Target, nuclear transport factor 2 (nutf2) from Dictyostelium discoideum: MQSVDPQVVGVGKQFVEHYYGIFDSNRAGLTQIYQQQTTLTWEGKFLSGADAIVKHIVELPFQQTNRKINSIDCQQTYQPGIMITVTGTLIIDGEAKNQLKFVQVFNLASNNGSFLLINDFFRLVLD

Starting antibody Fv, VH and VL: VH: EVQLVQSGAEVKKPGESLKISCKASGYSFTSYWINWVRQMPGKGLEWMGRIYPGDSDTNYAGKFKDQVTISADKSISTAYLQWSSLKASDTAMYYCARHSYDSSGYFDYWGQGTLVTVSS VL: DIQMTQSPSSLSASVGDRVTITCRASQDIRNYLNWYQQKPGKAPKLLIYDASNLEYGVPSRFSGSGSGTDFTFTISSLQPEDIATYYCQQYKNLPYTFGQGTKVEIK

The predicted pose of the binder on its target:
């Protein structure tokens, strides 16, 4: 029987829930998650380092977000770490017309029994 | 720690209204669907419906549509199941259950159940 | 609605026995099936999701397999604390539906 290690899936899902919990309640709190070595590609714009990444996210032109998660897929990487792919629907400022499909990819690196966010990719799925 | 705590047992007469509650704690209430599941005495589990507290989106199983109302108050992290007019056949145990964070449709945390007894 | 049929409705086995429960869906549900344990007087507890994935903290003697319409739940070595009713549940389509349950007893 082939399956992903339940512990890897558990860690990955917990990270996603934590990340979006902060993003959707108080985006400035993402300073807790983004590191100096983290890179983010947000809709094609490349950003490096916690300060640049959090500044970009805080300055996005909306006040509140909510989201319904469709899928969370996790795999262990050779780094070692966890690669996480998330799909879902983002709702901006409580408006039904602003329901946007998205994909986000997180790469977590293992570090002394914990995990650090190293790479992050965010895309709206328009066409 | 995730917890779902339901309101206490109810003894009612046919025709009376009732609203039972499910108070959630230990997680982001608005980010998970809450489901209601009925278990009639000595019977199996029946899915009644669900609500997404973030936007109040609801779905009902056909047999329960228009028979009950599912609602939520996100200011106090509480989901509700209510009847406008109870029937003896509504005698059952009612559970609330948290849906998986994604669309996988499993229920990882359950309330302790609320026993509703409807008799003349 | 997708109907879920469990077999057997009840069984009695000795401690250490291998127990097998089957669940059949009225149409193809891929692997969109979960298994729950309900002990007397208690709420159900998730054991297995997506047909074969063991929930965190669940003992490894529990397992699930199958896809499409035919699914199997196995307890490799029955323990006294496994006395319960077991339910399958599909999530391919709303409404979500459960099997009728299988009551497991120790003889």
């Amino acid at each position: 029987m082939q399956s992903v290690d339940p512990q890897v899936v558990g860690v990955g899902k917990q990270f996603v829930e934590h990340y979006y919990g902060i993003f959707d309640s108080n985006r400035a709190g993402l300073t807790q998650i983004y590191q100096q070595q983290t890179t983010l590609t947000w809709e094609g714009k490349f950003l490096s380092g916690a300060d640049a990444i959090v500044k970009h996210i805080v300055e996005l032109p909306f006040q509140q977000t909510n989201r319904k998660i469709n899928s969370i897929d996790c795999q262990q990487t050779y780094q070692p770490g966890i690669m996480i792919t998330v799909t879902g629907t983002l709702i901006i400022d409580g408006e039904a017309k602003n329901q946007l499909k998205f994909v986000q990819v997180f790469n977590l690196a293992s570090n002394n029994g914990s995990f650090l966010l190293i790479n992050d990719f965010f895309r709206l799925v328009l066409d | 720690e995730v917890q779902l705590v339901q309101s206490g047992a109810e003894v009612k007469k046919p025709g009376e209204s009732l609203k039972i509650s499910c108070k959630a704690s230990g997680y982001s209430f608005t980010s998970y669907w809450i489901n209601w599941v009925r278990q009639m005495p000595g019977k199996g589990l029946e899915w009644m419906g669900r609500i997404y507290p973030g936007d109040s989106d609801t779905n009902y199983a056909g047999k329960f549509k228009d028979q009950v109302t599912i609602s939520a108050d996100k200011s106090i992290s509480t989901a509700y199941l209510q009847w406008s007019s109870l029937k003896a056949s509504d005698t059952a145990m009612y559970y609330c259950a948290r849906h998986s964070y994604d669309s996988s449709g499993y229920f990882d945390y359950w309330g302790q159940g609320t026993l509703v007894t409807v008799s003349s | 609605d997708i109907q879920m049929t469990q077999s057997p409705s009840s069984l009695s086995a000795s401690v250490g026995d291998r127990v097998t429960i089957t669940c059949r869906a009225s149409q193809d549900i891929r692997n969109y099936l979960n298994w729950y344990q309900q002990k007397p007087g208690k709420a159900p507890k998730l054991l297995i999701y997506d047909a074969s994935n063991l929930e965190y903290g669940v003992p490894s003697r529990f397992s699930g397999s199958g896809s499409g319409t035919d699914f199997t739940f196995t307890i490799s070595s029955l323990q006294p604390e496994d006395i319960a009713t077991y339910y399958c549940q599909q999530y391919k389509n709303l409404p979500y539906t459960f099997g009728q349950g299988t009551k497991v007893e120790i003889k």

The site spans a target helix carrying K13 and E17 and a neighbouring strand running through K68, I69, N70 and I72. In CDR-H3, VH Y101 lies between helix and strand, VH D102 forms a salt bridge with target K13, and VH S103 pairs with the strand backbone. In CDR-H2, VH D55 and D57 form salt bridges with target K68.

Binder residues are marked VH or VL, and numbering is sequential along each chain. The template is the best design so far. All structures and outcomes here are model predictions, untested by experiment.

## Mutant 1

VH S104→E/VL Y56→T is predicted to bind better than the starting design. VH S104 has no stable contact, whereas the longer, negatively charged glutamate forms a salt bridge with target K13. VL 56 makes no lasting contact in either form, so the bridge is the likelier cause, though it is not isolated. Both mutations enter the template.

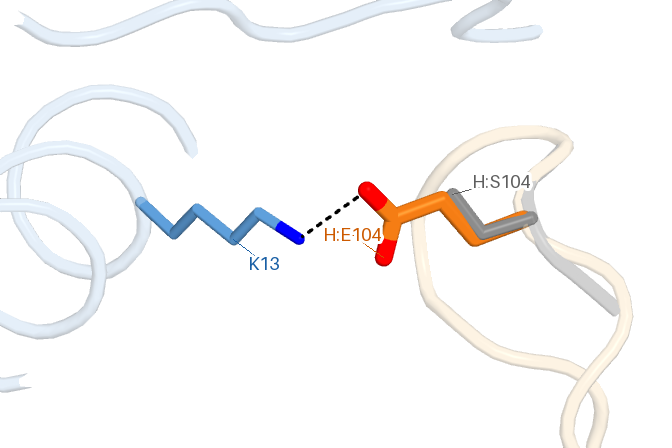
VH S104→E beside target K13, with the old side chain gray, the new one orange and target residues blue. Only one of the repeated predictions is pictured each time, with dashes for its possible hydrogen bonds; a bond that most other predictions lack is treated as absent in the text.

## Mutant 2

VH E104→Y gives a large predicted loss. Tyrosine removes the charge that pairs with target K13, and the Fv can no longer be placed reliably. Since uncharged serine is tolerated here, the ring may also fit poorly in the loop as it stands.

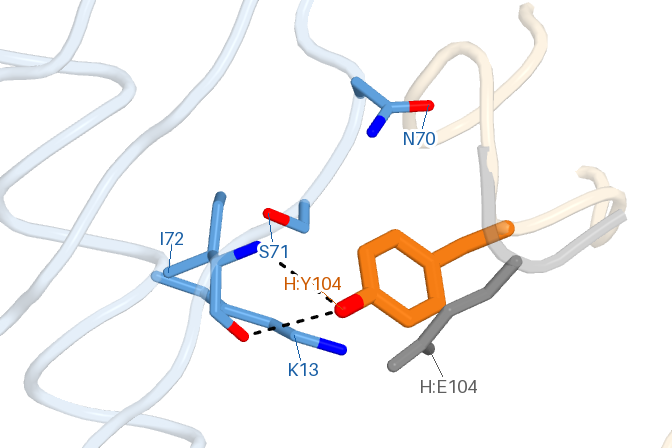
VH E104→Y with target K13, N70, S71 and I72.

## Mutant 3

VH S100→T/VH E104→S is a probable predicted loss. The salt bridge from VH 104 to target K13 disappears, and VH T100, like the serine before it, finds no stable partner. VH Y52 also leaves target I91. An uncompensated loss of the bridge is a plausible explanation, and the template stays.

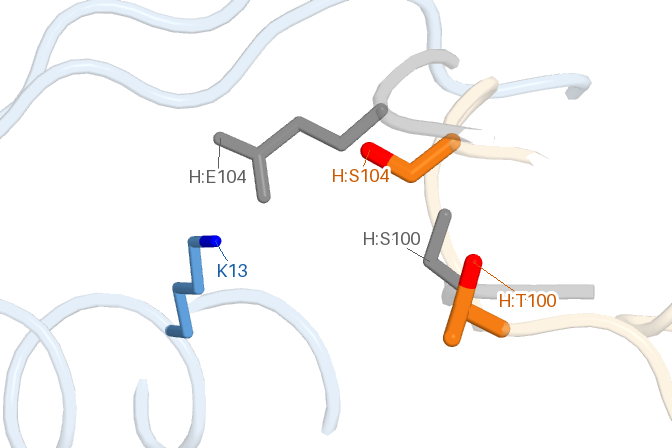
VH E104→S and VH S100→T with target K13.

## Mutant 4

With VH E104→S/VL D50→Y, the Fv is predicted to bind worse. The same bridge goes, and neither residue at VL 50 holds onto the target. Peripheral contacts rearrange, with VH Y52 and D55 both leaving target I91. The missing charge pair may again contribute.

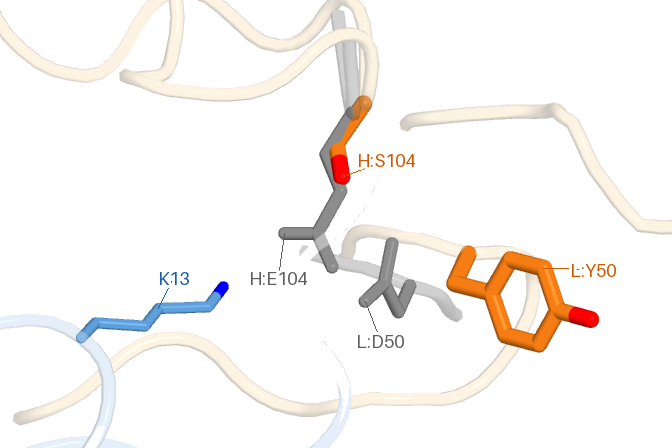
VH E104→S and VL D50→Y with target K13.

## Mutant 5

VH S28→R/VH E104→S yields a slight predicted gain. The long arginine in CDR-H1 just grazes target G21 and S25, where serine has no regular contact, while VH 104 again gives up its bridge. Such faint contacts do not explain the gain. The template now carries VH R28, VH S104 and VL T56.

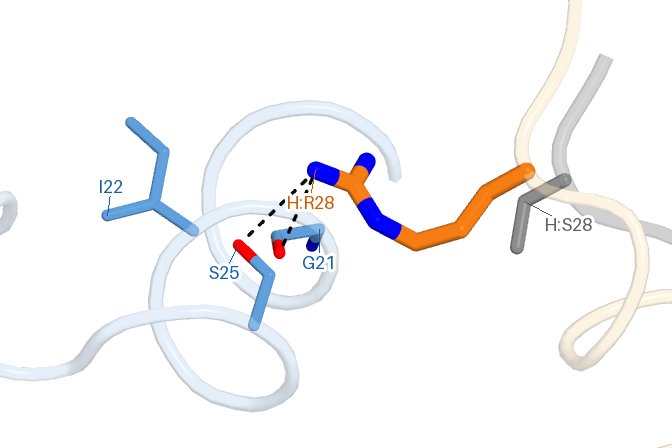
VH S28→R with target G21, I22 and S25.

## Mutant 6

VH R28→S/VH S104→D/VH G105→A is predicted to bind far worse. The replaced residues have little or no target contact, yet no dependable pose emerges. Alanine may restrict a loop shape that glycine allows, or aspartate may be too short to act as glutamate does. Neither idea is tested separately.

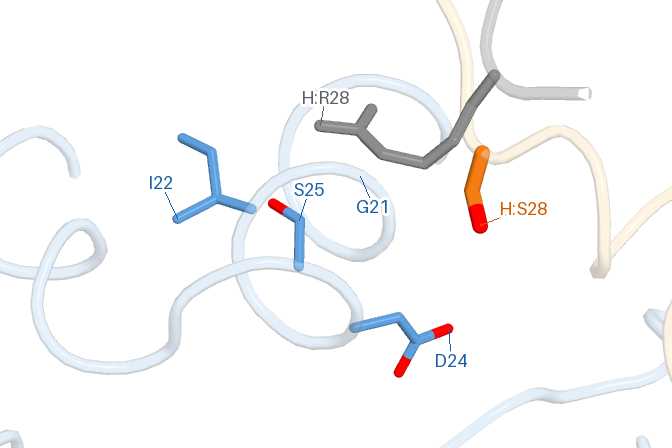
VH R28→S with target G21, I22, D24 and S25.

## Mutant 7

For VH S31→N/VH S100→Y/VH S104→W, the result is a large predicted loss. None of these serines has a stable target contact, and the mutant's pose is too uncertain to interpret. Adding two large rings to a CDR-H3 that still holds VH Y101 may crowd it.

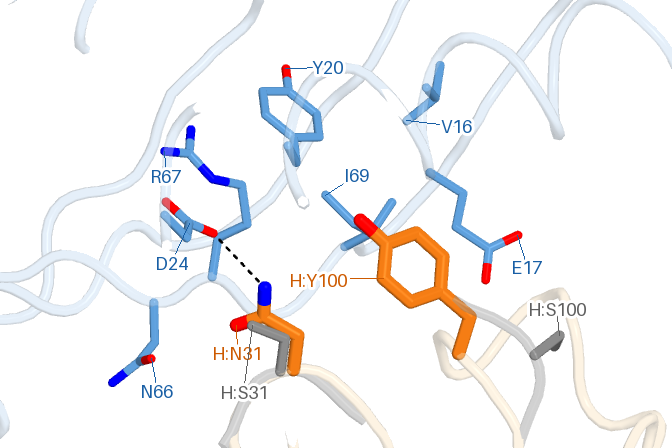
VH S100→Y and VH S31→N, with the old binder laid onto the new pose, near target E17, Y20, D24, N66 and I69.

## Mutant 8

VH S31→N/VL N53→Y comes out as a predicted loss. Both positions go from no lasting contact to a glancing one, VH N31 with target N66 and VL Y53 with target S3. VH D55 also gains contact with target A96. These changes do not account for the loss, and mutant 5 remains the template.

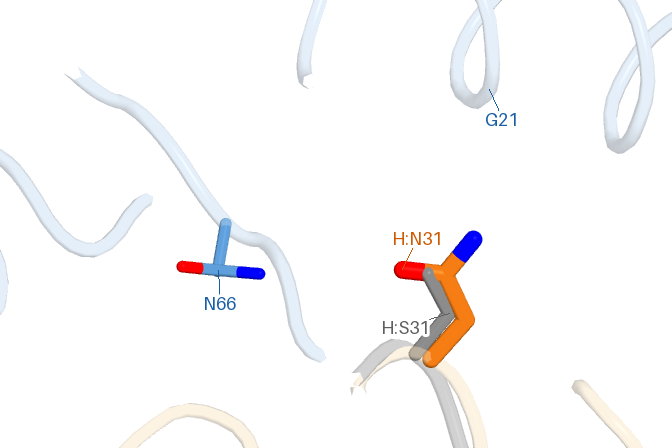
VH S31→N with target G21 and N66.

## Mutant 9

VH S100→Y/VH Y101→D/VH S104→W/VL D50→Y/VL N53→Y is predicted to bind better. The pose shifts, and roles move one position along CDR-H3. VH Y100 takes over the packing of VH Y101 against target E17, I69 and I72. VH D101 takes the salt bridge to target K13 from VH D102, whose backbone now pairs with target I69.

Previously idle positions also join in. VH W104 lies against target V9 and K13 and hydrogen-bonds to the backbone of I72. VL Y53 covers target P6 and V9 and hydrogen-bonds to the backbone of V4. Both side chains offer a flat face to nonpolar surface and a polar group to exposed backbone. VL Y50 stays out of steady contact.

VH Y100 and W104 also occur in mutant 7, so their value appears to depend on context. The smaller VH D101 may make room for them, but the mutants differ elsewhere too. All five mutations are carried forward.

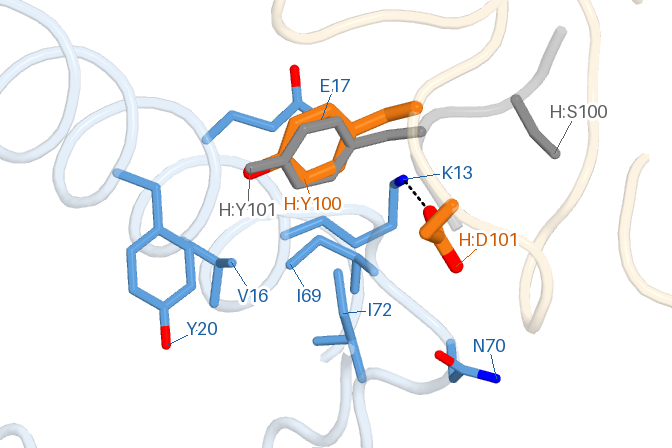
VH Y101→D and VH S100→Y with target K13, E17, I69 and I72.

## Mutant 10

The reversion VL Y53→N produces a predicted loss. Asparagine still touches target P6 but loses V9 and the hydrogen bond to the V4 backbone. This single mutation isolates a benefit of tyrosine in the current template, probably because its ring spans the nonpolar patch and carries the hydroxyl farther than an amide can reach.

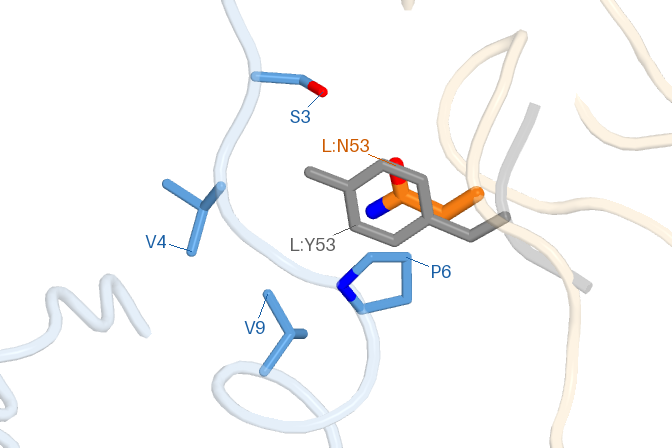
VL Y53→N with target S3, V4, P6 and V9.

## Mutant 11

VH Y100→W/VL Y50→D is predicted to bind worse. Tryptophan keeps target E17 and I69 and adds V16 and Y20, but leaves I72. VL D50 gains a salt bridge to target K13. The pose shifts, separating VH W33 from target K68 and breaking the bond from VH Y52 to the target R67 backbone. The added helix contacts may come at the expense of the strand.

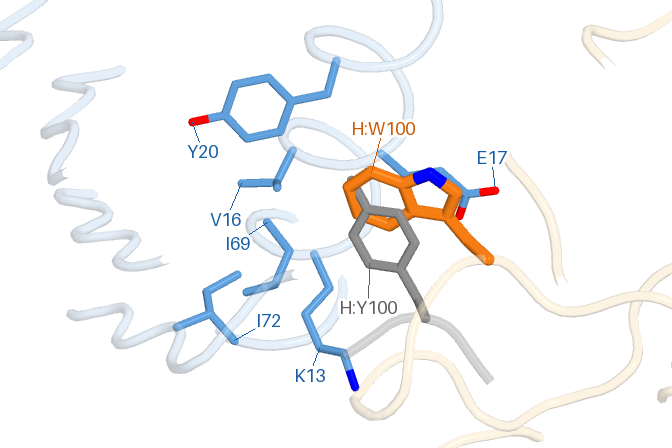
VH Y100→W with target V16, E17, Y20, I69 and I72.

## Mutant 12

VH S31→N/VH W104→T/VL Y50→D leads to a predicted loss. VH N31 hydrogen-bonds to target D24 and N66, where serine only brushes N66. VH T104, however, merely skims target K13, lacking tryptophan's packing on V9 and its bond to the I72 backbone. VL D50 finds no stable partner. Losing the indole plausibly outweighs the new polar contacts.

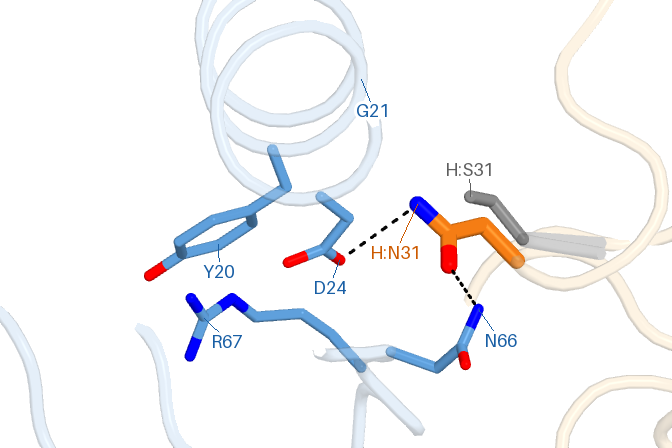
VH S31→N with target Y20, G21, D24, N66 and R67.

## Mutant 13

With VH S103→D/VL Y50→D, predicted binding is worse. VH S103 pairs with the backbone of target N70, rests on S71 and hydrogen-bonds to the I72 backbone. Aspartate trades these for packing on target I72 and a bond from its own backbone to K13, which VL D50 also bridges. A small, neutral side chain probably suits the strand edge better, though the mutations are not separated.

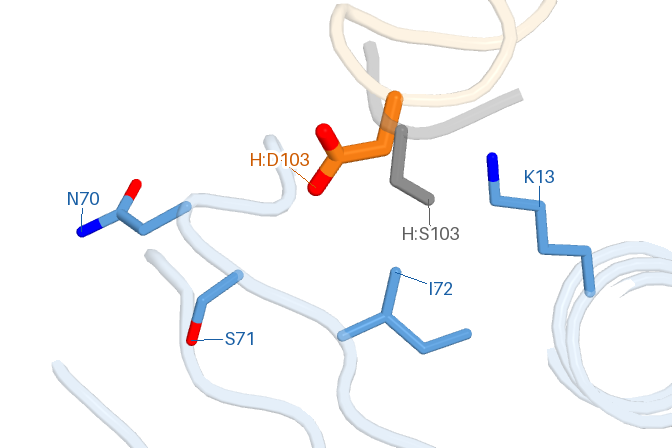
VH S103→D, with the old binder laid onto the new pose, near target K13, N70, S71 and I72.

## Mutant 14

VL Y50→W/VL E55→Q gives a predicted gain. Neither position contacts the target consistently, before or after, so the effect looks indirect. VL Y49 now meets target V9, VH D102 adds backbone pairing with target N70, and VH Y100 replaces VH W104 against target K13. The mutations may help seat the neighbouring loops, and both enter the template.

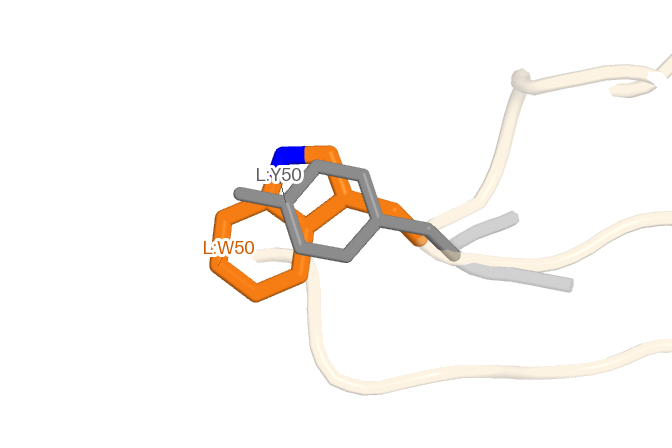
VL Y50→W, with no target residue close enough to be drawn.

## Mutant 15

VL W50→D/VL Y53→N/VL Q55→E is predicted to bind slightly worse. VL N53 packs against target P6 and bonds to its backbone, but lacks tyrosine's contacts with S3, V4 and V9. VL D50 bridges to target K13, while VL E55 has no regular partner. As the pose shifts, VH W33 leaves target K68 and VH Y52 leaves target I91. The new polar contacts may offset part of the lost packing.

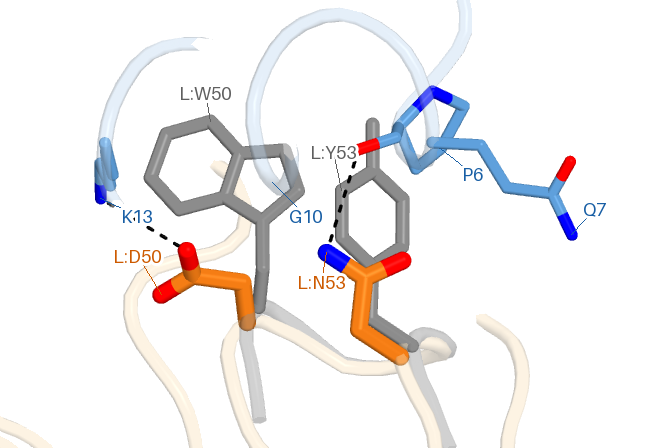
VL Y53→N and VL W50→D, with the old binder laid onto the new pose, near target P6, Q7, G10 and K13.

## The design and its site

Mutant 14 is the overall best, with a confidently modelled interface, and is predicted to bind far better than the start. It carries VH S28→R/S100→Y/Y101→D/S104→W and VL D50→W/N53→Y/E55→Q/Y56→T.

Its sequence: VH: EVQLVQSGAEVKKPGESLKISCKASGYRFTSYWINWVRQMPGKGLEWMGRIYPGDSDTNYAGKFKDQVTISADKSISTAYLQWSSLKASDTAMYYCARHYDDSWGYFDYWGQGTLVTVSS VL: DIQMTQSPSSLSASVGDRVTITCRASQDIRNYLNWYQQKPGKAPKLLIYWASYLQTGVPSRFSGSGSGTDFTFTISSLQPEDIATYYCQQYKNLPYTFGQGTKVEIK

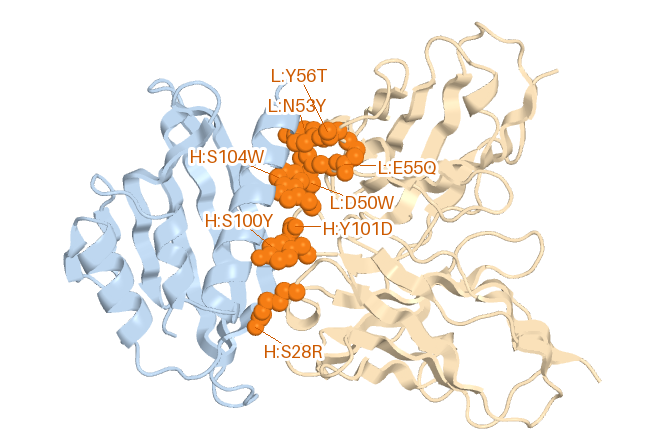
The whole final complex, with the target pale blue, the binder pale orange and side chains that differ from the start as orange spheres.

The predictions favor a CDR-H3 that engages helix and strand together. This means tyrosine at VH 100 over target I69 and I72, an acid at VH 101 for target K13, and tryptophan at VH 104 against target V9, introduced as a set. Between them, VH D102 and a small, neutral VH S103 pair with the strand backbone.

On one flank, the predictions favor tyrosine at VL 53 over target P6 and V9 once this loop arrangement is present, with VL W50 and Q55 as a supporting pair. On the other, VH R28 and T30 hydrogen-bond to target N66, and VH Y32 to target E17. The acids VH D55 and D57 and the rings of VH W33 and Y52 surround target K68, though no mutant tests alternatives to them.

The predictions disfavor large rings at VH 104 in the original loop, and combinations that loosen contact with the strand. An extra salt bridge from VL 50 to target K13 does not make up for lost packing or backbone bonds in any mutant that forms one.